# Antibody variants against glutaredoxin arsenate reductase

A tyrosine in a proline-rich loop marked the site on glutaredoxin arsenate reductase against which this antibody Fv was varied. All structures were computed, as was every verdict on whether a swap strengthened, weakened or maintained binding; nothing was measured.

Target: MSKTKVAFICVHNSCRSQIAEALGKHLAGDKFDFYSAGTEAIPQMNQDAVRLMKELYSIDMEQTQHSKLLKDIPPVDVVVTMGCNVNCPYLPCKHREDWGLEDPTGKSDEEFKNIIKKIEEQILHLK

Starting Fv: VH: EVQLVQSGAEVKKPGESLKISCKGSGYTFTDYWIGWVRQMPGKGLEWMGDIDPEDSKIYYSEKFKVQVTISADKSISTAYLQWSSLKASDTAMYYCARLGSHDQPLLQYWGQGTLVTVSS VL: DIVMTQTPLSLSVTPGQPASISCRSSQSLVVYPGINLLHWYLQKPGQSPQLLIYEASNRFEGVPDRFSGSGSGTDFTLKISRVEAEDVGVYYCMQMFTRPGTFGQGTKVEIK

Computed backbone of the complex, before any changes:
């Protein structure tokens, strides 16, 4: 059987969706193919996200990922929105979830790490 | 043979309540979202909101979210649009429409419409 | 909200002649490579709207091949190669790329 394709979506694809792609590949890449994208291009990912992912998981997201547009990913089986209900783009898919995560941008490292932990927990409960 | 059958035309006075219905058949009702579209006399189409009948998750247009209530009863394959207190400005044709597979945002099949007339 | 702008708003066509309707969105409607969430509807006099073209270029089941859709990003076109009497009505482009869904103003097509 082919691996289930999962896309993480937010507006800028700079923080929560990038963290989810990185954690997904790290923790469940043998069962799923992970992607992320947004509706607006941004030249640089959230730097607190980049720093904390290096610190907590030894993952350098700037070496492996970048902000992408919806046109830059293949059609997927599962679309996960990070908590941007009315502003999130609508992608055709077989199954859709919203994880309802707070935006950690500008928050303390402790609050940011809590969001990262919630993303990890959600990844581990996929299918 | 997908069909959406709406309740009949209504003539109401300002301040009265109203609940109109949209019954789906020819498909698995809970697999598809139902949307509501308003058309004021002589005007274009306006999306009002849509509902997932499986868990009753609803998205409203900001313009309509305090004006109407969208609901569904999956046991009888029926979606509803309701007002607690009608205004003359609610006079319009109201359509229900089924979204595409996997809640694709595509209004594929439409009901016949329900004309609501609100006048003193 | 994404604004959908149709031109022209009215079109009077000699039977058998082509017709072309333009729709512009205030932002890109691209969701995957080659897929745009732009749809076309026809509302014939006294009838409910009916789907004609979905995802910019795909004819819905039962729609005659004289109808075609094209465009990408923010600029879309509906073409009728030879207008017939049954094609009269109001044509709408529509997006639900993001909520709220929005329609164009409509283009009324009449036969001379």
């Amino acid at each position: 059987m082919s691996k289930t394709k999962v896309a993480f979506i937010c507006v800028h694809n700079s923080c929560r969706s990038q963290i989810a792609e990185a954690l997904g590949k790290h923790l469940a890449g043998d069962k799923f193919d992970f992607y992320s994208a947004g509706t607006e291009a941004i030249p640089q990912m959230n730097q607190d996200a980049v720093r904390l992912m290096k610190e907590l998981y030894s993952i350098d997201m700037e070496q492996t990922q970048h902000s992408k547009l919806l046109k830059d990913i293949p059609p997927v089986d599962v679309v996960v929105t990070m908590g941007c209900n009315v502003n999130c783009p609508y992608l055709p898919c077989k199954h859709r979830e919203d994880w309802g995560l707070e935006d950690p941008t500008g928050k303390s490292d402790e609050e940011f790490k809590n969001i990262i932990k919630k993303i990890e927990e959600q990844i581990l409960h996929l299918k | 043979e997908v069909q959406l059958v709406q309740s009949g035309a209504e003539v109401k006075k300002p301040g009265e309540s109203l609940k109109i219905s949209c019954k789906g058949s020819g498909y698995t009702f809970t697999d598809y979202w139902i949307g509501w579209v308003r058309q004021m006399p002589g005007k274009g189409l306006e999306w009002m909101g849509d509902i997932d009948p499986e868990d009753s998750k609803i998205y409203y247009s900001e313009k309509f979210k305090v004006q109407v209530t969208i609901s569904a009863d999956k046991s009888i394959s029926t979606a509803y649009l309701q007002w607690s207190s009608l205004k003359a400005s609610d006079t319009a044709m109201y359509y229900c429409a089924r979204l595409g597979s996997h809640d694709q945002p595509l209004l594929q099949y439409w009901g016949q419409g329900t004309l609501v007339t609100v006048s003193s | 909200d994404i604004v959908m702008t149709q031109t022209p708003l009215s079109l009077s066509v000699t039977p058998g002649q082509p017709a072309s309707i333009s729709c512009r969105s205030s932002q890109s409607l691209v969701v995957y490579p080659g897929i745009n969430l732009l749809h076309w509807y026809l509302q014939k006099p006294g009838q409910s709207p009916q789907l004609l073209i979905y995802e910019a270029s795909n004819r819905f089941e039962g729609v005659p091949d004289r109808f075609s859709g094209s465009g990408s990003g923010t600029d879309f076109t509906l073409k009728i190669s030879r207008v017939e009497a049954e094609d009269v009505g109001v044509y709408y482009c529509m997006q639900m790329f993001t909520r709220p869904g929005t329609f164009g103003q409509g283009t009324k097509v009449e036969i001379k």

Antibody residues carry the prefix VH or VL and are numbered sequentially along each chain; residues without a prefix belong to the target. In the starting model, the tyrosine, Y90, lay against VH P105 and VL L37 and shared a backbone hydrogen bond with VL F97. Each design was made from the parent sequence, meaning the best one so far, and compared with it.

## 1. VL Y32R, VL P33S and VL F97W

When VL Y32R, VL P33S and VL F97W were introduced, the predicted complex was weaker. In the parent sequence, VL Y32 of CDR-L1 nestled among I73, P74, P75, L91 and P92, and VL P33 touched K71. VL F97 of CDR-L3 covered T39, L70 and P89.

The variant could not be placed reliably, so its contacts were unknown. Arginine plausibly suited the nonpolar patch poorly, but no swap could be singled out.

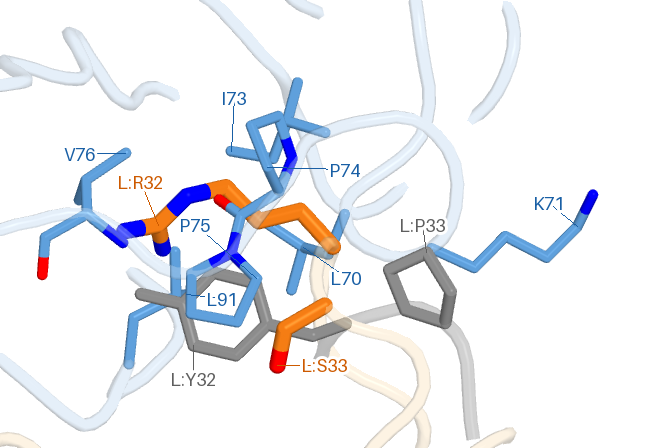
VL Y32R and VL P33S laid onto the parent pose near K71, I73, P74 and P75, with old side chains gray, new ones orange and target residues blue. These views use one predicted model apiece and draw its polar contacts as dashes; the text goes by what most predictions agree on, which may be fewer bonds.

## 2. VL Y32F

In a word, the prediction for VL Y32F was worse. The tyrosine side chain had donated a hydrogen bond to the backbone of P92, and phenylalanine kept the ring without the hydroxyl. No dependable model of the new complex emerged, but the result suggested that this bond helped anchor the ring among the target's prolines.

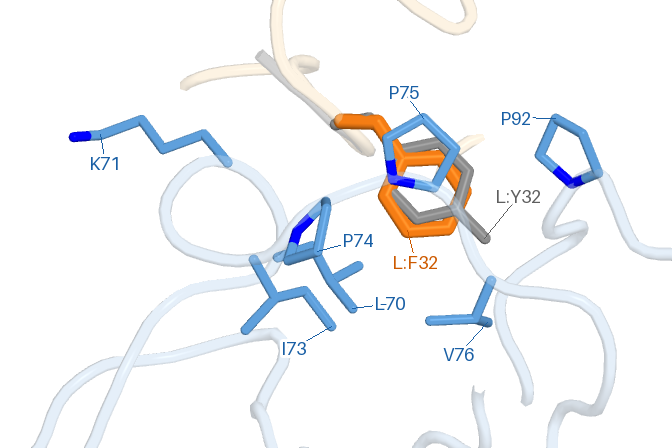
VL Y32F beside I73, P74, P75, V76 and P92.

## 3. VH Y59H and VH D103L

Given VH Y59H and VH D103L, predicted binding dropped. VH Y59 of CDR-H2 had rested on N85, while VH D103 of CDR-H3 formed a salt bridge with R96. Histidine offered a smaller ring, and leucine had no charge to pair with arginine. Either loss might have mattered, and the variant's position on the target remained uncertain.

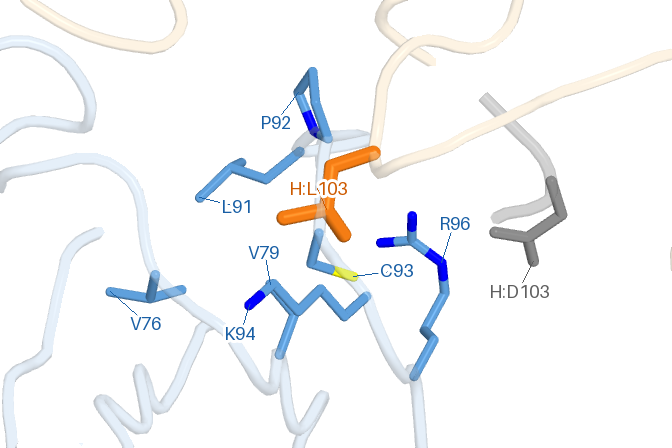
VH D103L laid onto the parent pose near P92, C93, K94 and R96.

## 4. VH P105Q and VL Y32F

With VH P105Q and VL Y32F in place, the modelled complex was weaker. VH P105 of CDR-H3 had set its rigid ring against Y90, whereas glutamine was flexible and polar. The new contacts could not be established. Because removing the VL Y32 hydroxyl had already been unfavorable alone, this design said little about the glutamine.

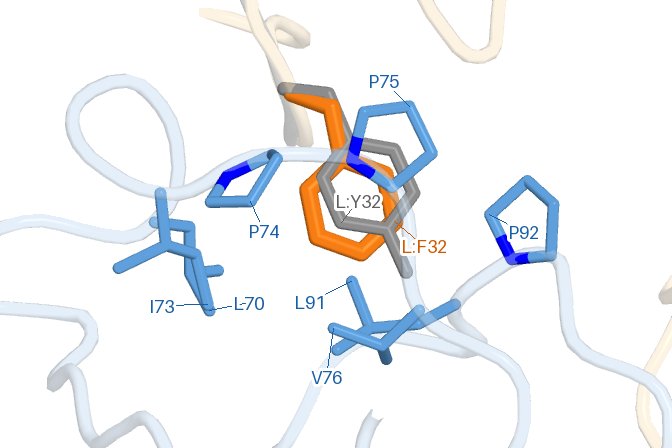
VL Y32F among L70, I73, P74, P75, L91 and P92.

## 5. VH P105I and VL V31D

The computed result of VH P105I with VL V31D came down to one word: worse. Both original residues had made nonpolar contacts, VH P105 with Y90 and VL V31 of CDR-L1 with L91 and P92. A carboxylate beside leucine and proline was a likely liability, although the paired swaps and the lack of a trustworthy pose left the cause open.

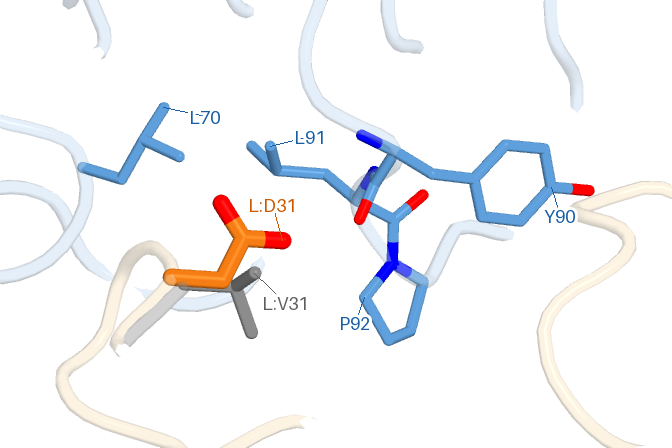
VL V31D laid onto the parent pose beside L70, Y90, L91 and P92.

## 6. VL V30L and VL P33G

With VL V30L and VL P33G, predicted binding rose sharply. Both CDR-L1 positions had contacted K71. The longer leucine maintained that contact, while the glycine gave it up and only grazed P75.

Their neighbors shifted too: VL V31 traded P92 for L70, and VL Y32 gained a backbone-to-backbone hydrogen bond with L70. In CDR-H3, the backbone of VH H102 bonded to R96. Replacing a constrained proline may have let CDR-L1 settle closer, but its contribution could not be separated from the leucine's. Both swaps were carried forward.

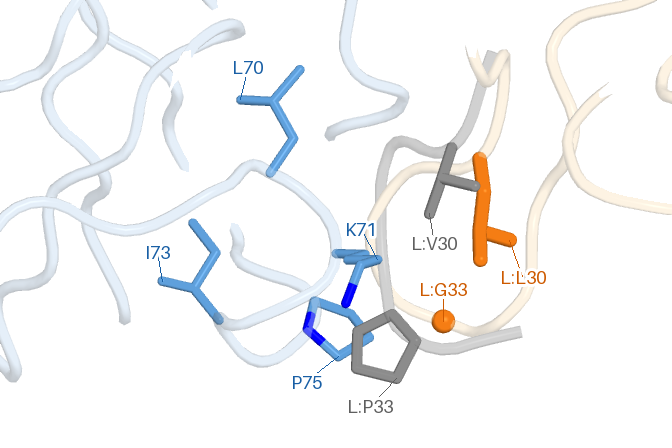
VL V30L and VL P33G with L70, K71, I73 and P75.

## 7. VH S101Y

When VH S101Y was introduced, the predicted complex was essentially no different in strength. This CDR-H3 serine had only brushed Y90, and the tyrosine found no lasting partner, so its larger surface apparently went unused. The bond from VH H102 to R96 and the packing of VL R99 against V86 disappeared without evident cost. The swap was not retained.

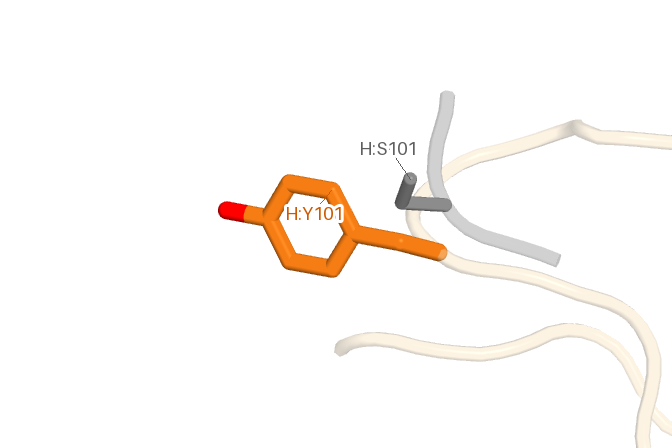
VH S101Y, with no target residue near enough to be drawn.

## 8. VL R99T

Summed up in a word, VL R99T was predicted to be better. The CDR-L3 arginine had lain against V86 and shared a backbone hydrogen bond with it. Threonine instead paired its backbone with N87 and C88, bonded through its hydroxyl to the C88 backbone, and pressed against C88 and Y90.

Elsewhere, VH Y59 reached C88, VH P105 reached P92 and VH H102 made a backbone bond with C93, while VL I35 lost its packing on P92. A short hydroxyl-bearing side chain seemed to suit close pairing with this loop's main chain. The swap entered the parent sequence.

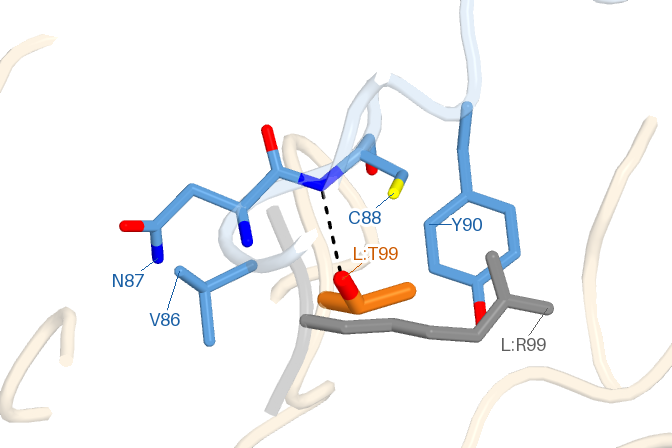
VL R99T alongside V86, N87, C88 and Y90.

## 9. VH P105T and VL L30I

Given VH P105T and VL L30I, computed binding dropped steeply. The threonine still met Y90 but touched L91 in place of P92, and the isoleucine nearly lost K71. VL V31 also left L70, VL F97 left T39, and VH H102 lost its bond to R96.

New contacts, including a backbone bond between VL G33 and I73, evidently did not compensate. Both incoming side chains branched close to the backbone and may have displaced their loops, though neither was tested alone.

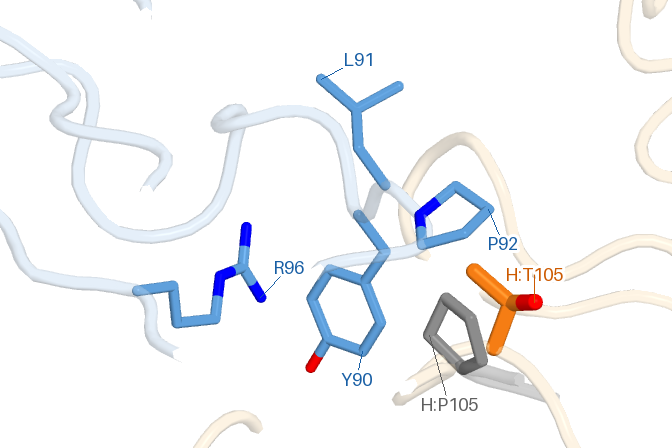
VH P105T near Y90, L91, P92 and R96.

## 10. VH D103E, VL I35K and VL L37W

When VH D103E, VL I35K and VL L37W were combined, the modelled complex was much weaker. VH D103 no longer held its salt bridge in this parent sequence, and either acid merely skimmed P92, C93 and K94. In CDR-L1, the lysine lost the isoleucine's faint contact with P92. The tryptophan kept the leucine's packing on P92 and added a hydrogen bond to the Y90 backbone. These modest differences did not explain so large a decline.

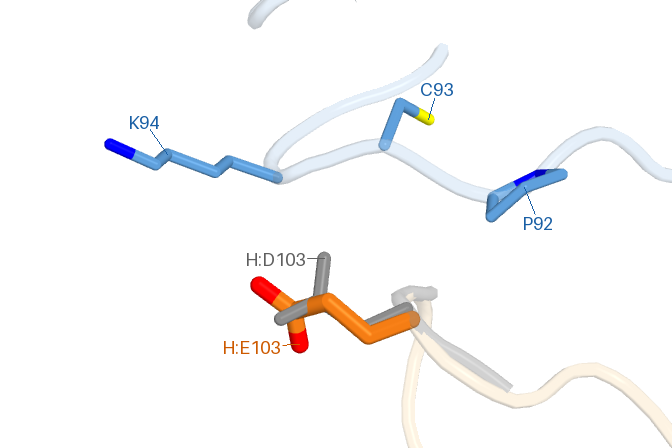
VH D103E next to P92, C93 and K94.

## 11. VL F97L

Put briefly, the prediction for VL F97L was far worse. Phenylalanine had lain against T39 and L70 while its backbone bonded to that of Y90. Leucine made none of these contacts and instead met R96, through packing and a backbone hydrogen bond. VL T98 also lost T39, and VH L99 gained Y90.

The change of partners suggested that the antibody had shifted on the target, perhaps because the ring had steadied CDR-L3 in this sequence context.

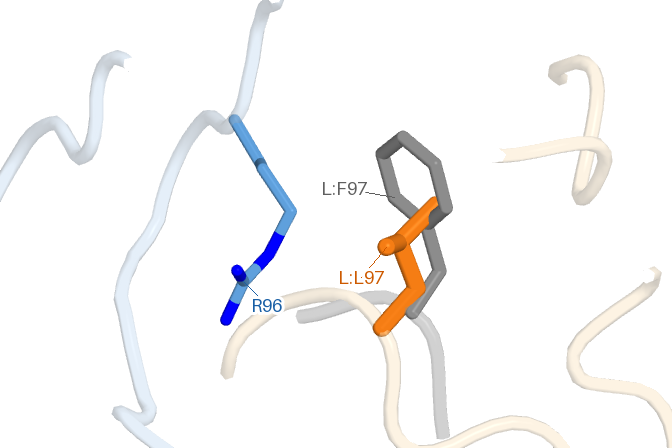
VL F97L near R96, with the parent antibody laid onto the new pose.

## 12. VH I58T, VL F97L and VL T98L

With VH I58T, VL F97L and VL T98L, predicted binding rose. VL L97 again lacked the ring's contacts with T39 and L70, but here it preserved the backbone bond to Y90. VL L98 kept the threonine's contacts with N87 and P89 and gave up T39 and C88. Neither residue at VH position 58, in CDR-H2, engaged the target consistently.

The surroundings of Y90 were rearranged. It gained packing from VH L99 and from VH W33, which also met R96, but lost packing from VH P105 and a hydrogen bond from VH D50. VH H102 lost its bond to R96. Since VL F97L alone had fared badly, one or both companion swaps apparently altered its effect. All three were carried forward.

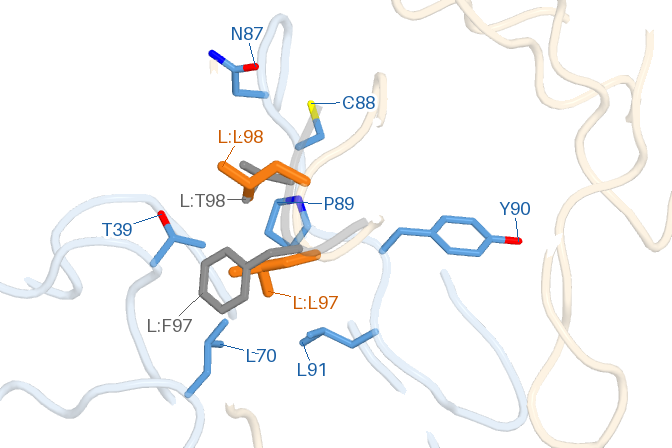
VL T98L and VL F97L with T39, L70, N87, P89 and Y90.

## 13. VL V31D

When VL V31D was introduced, the predicted complex was much weaker. Valine had fitted against L70 and L91, whereas aspartate made only glancing contact with them and with K71 and P92. The adjacent VL Y32 lost its backbone bond to L70, and VH G100 and VH L106 disengaged from Y90.

Gains elsewhere, such as a hydrogen bond from VL D1 to N87, did not offset this. The likely cause was the cost of stripping water from a charged group between two leucines.

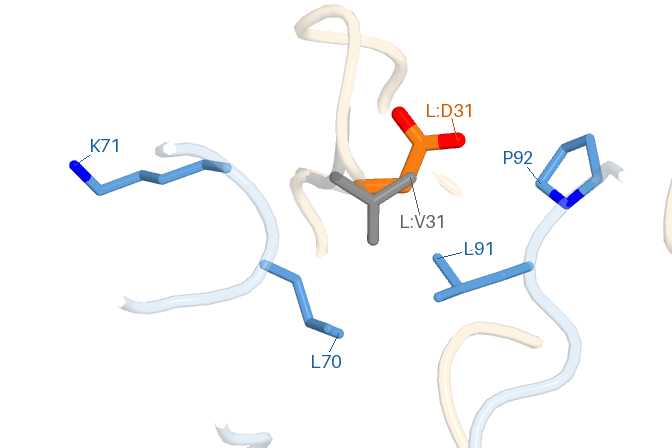
VL V31D facing L70, K71, L91 and P92.

## 14. VL Y32H, VL T99L and VL P100S

In short, VL Y32H with VL T99L and VL P100S was computed to be far worse. VL Y32 had spanned I73 through V76, L91 and P92, and VL T99 had paired with the backbone of N87 and C88. VL P100 of CDR-L3 had scarcely reached N87.

No reliable placement was found for the variant. A smaller ring, a bulkier residue against C88 or a looser CDR-L3 could each have contributed.

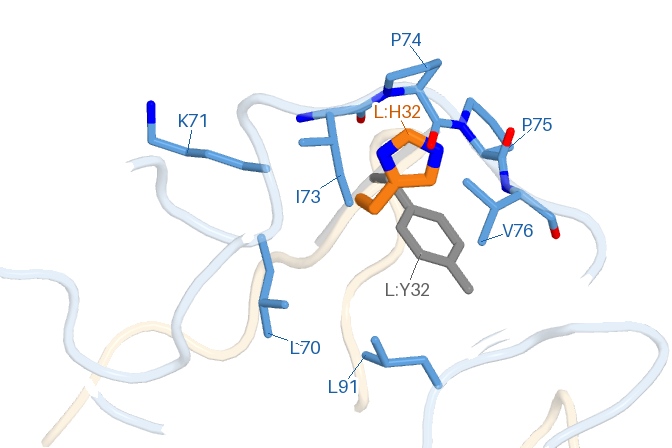
VL Y32H laid onto the parent pose near L70, I73, P74, P75, V76 and L91.

## Overall result and preferences of the site

Design 12 was the best overall and was predicted to bind far better than the starting Fv. It carried VH I58T together with VL V30L, VL P33G, VL F97L, VL T98L and VL R99T, and its interface was modelled with confidence.

Final Fv: VH: EVQLVQSGAEVKKPGESLKISCKGSGYTFTDYWIGWVRQMPGKGLEWMGDIDPEDSKTYYSEKFKVQVTISADKSISTAYLQWSSLKASDTAMYYCARLGSHDQPLLQYWGQGTLVTVSS VL: DIVMTQTPLSLSVTPGQPASISCRSSQSLLVYGGINLLHWYLQKPGQSPQLLIYEASNRFEGVPDRFSGSGSGTDFTLKISRVEAEDVGVYYCMQMLLTPGTFGQGTKVEIK

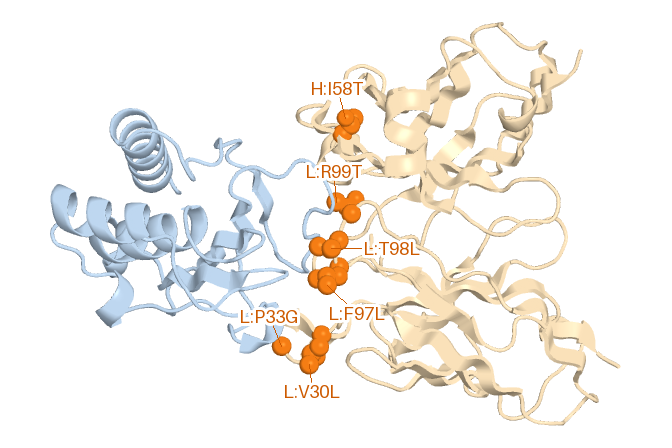
The whole final complex, with the target pale blue, the antibody pale orange and side chains that differ from the start as orange spheres.

In CDR-L1, the predictions favored a nonpolar residue at VL 31 against L70 and L91, and tyrosine at VL 32, with its ring among the prolines and its hydroxyl on the P92 backbone. Leucine at VL 30 and glycine at VL 33 were favored as a pair.

In CDR-L3, they favored backbone pairing with N87, C88 and Y90, with a compact threonine at VL 99. Leucine at VL 97 was acceptable only in the design that also had VL L98 and VH T58. In that model, Y90 was enclosed by the aromatic and nonpolar side chains of VH W33, VH L99, VH L106 and VL M96, and VH K57 formed a salt bridge with D98, although none of these antibody positions was varied.

The clearest things to avoid were a negative charge at VL 31, loss of the hydroxyl at VL 32, and removal of the VL 97 ring on its own. Every design that replaced VH P105 also fared worse, but always alongside another swap, so the case for keeping that proline was less certain.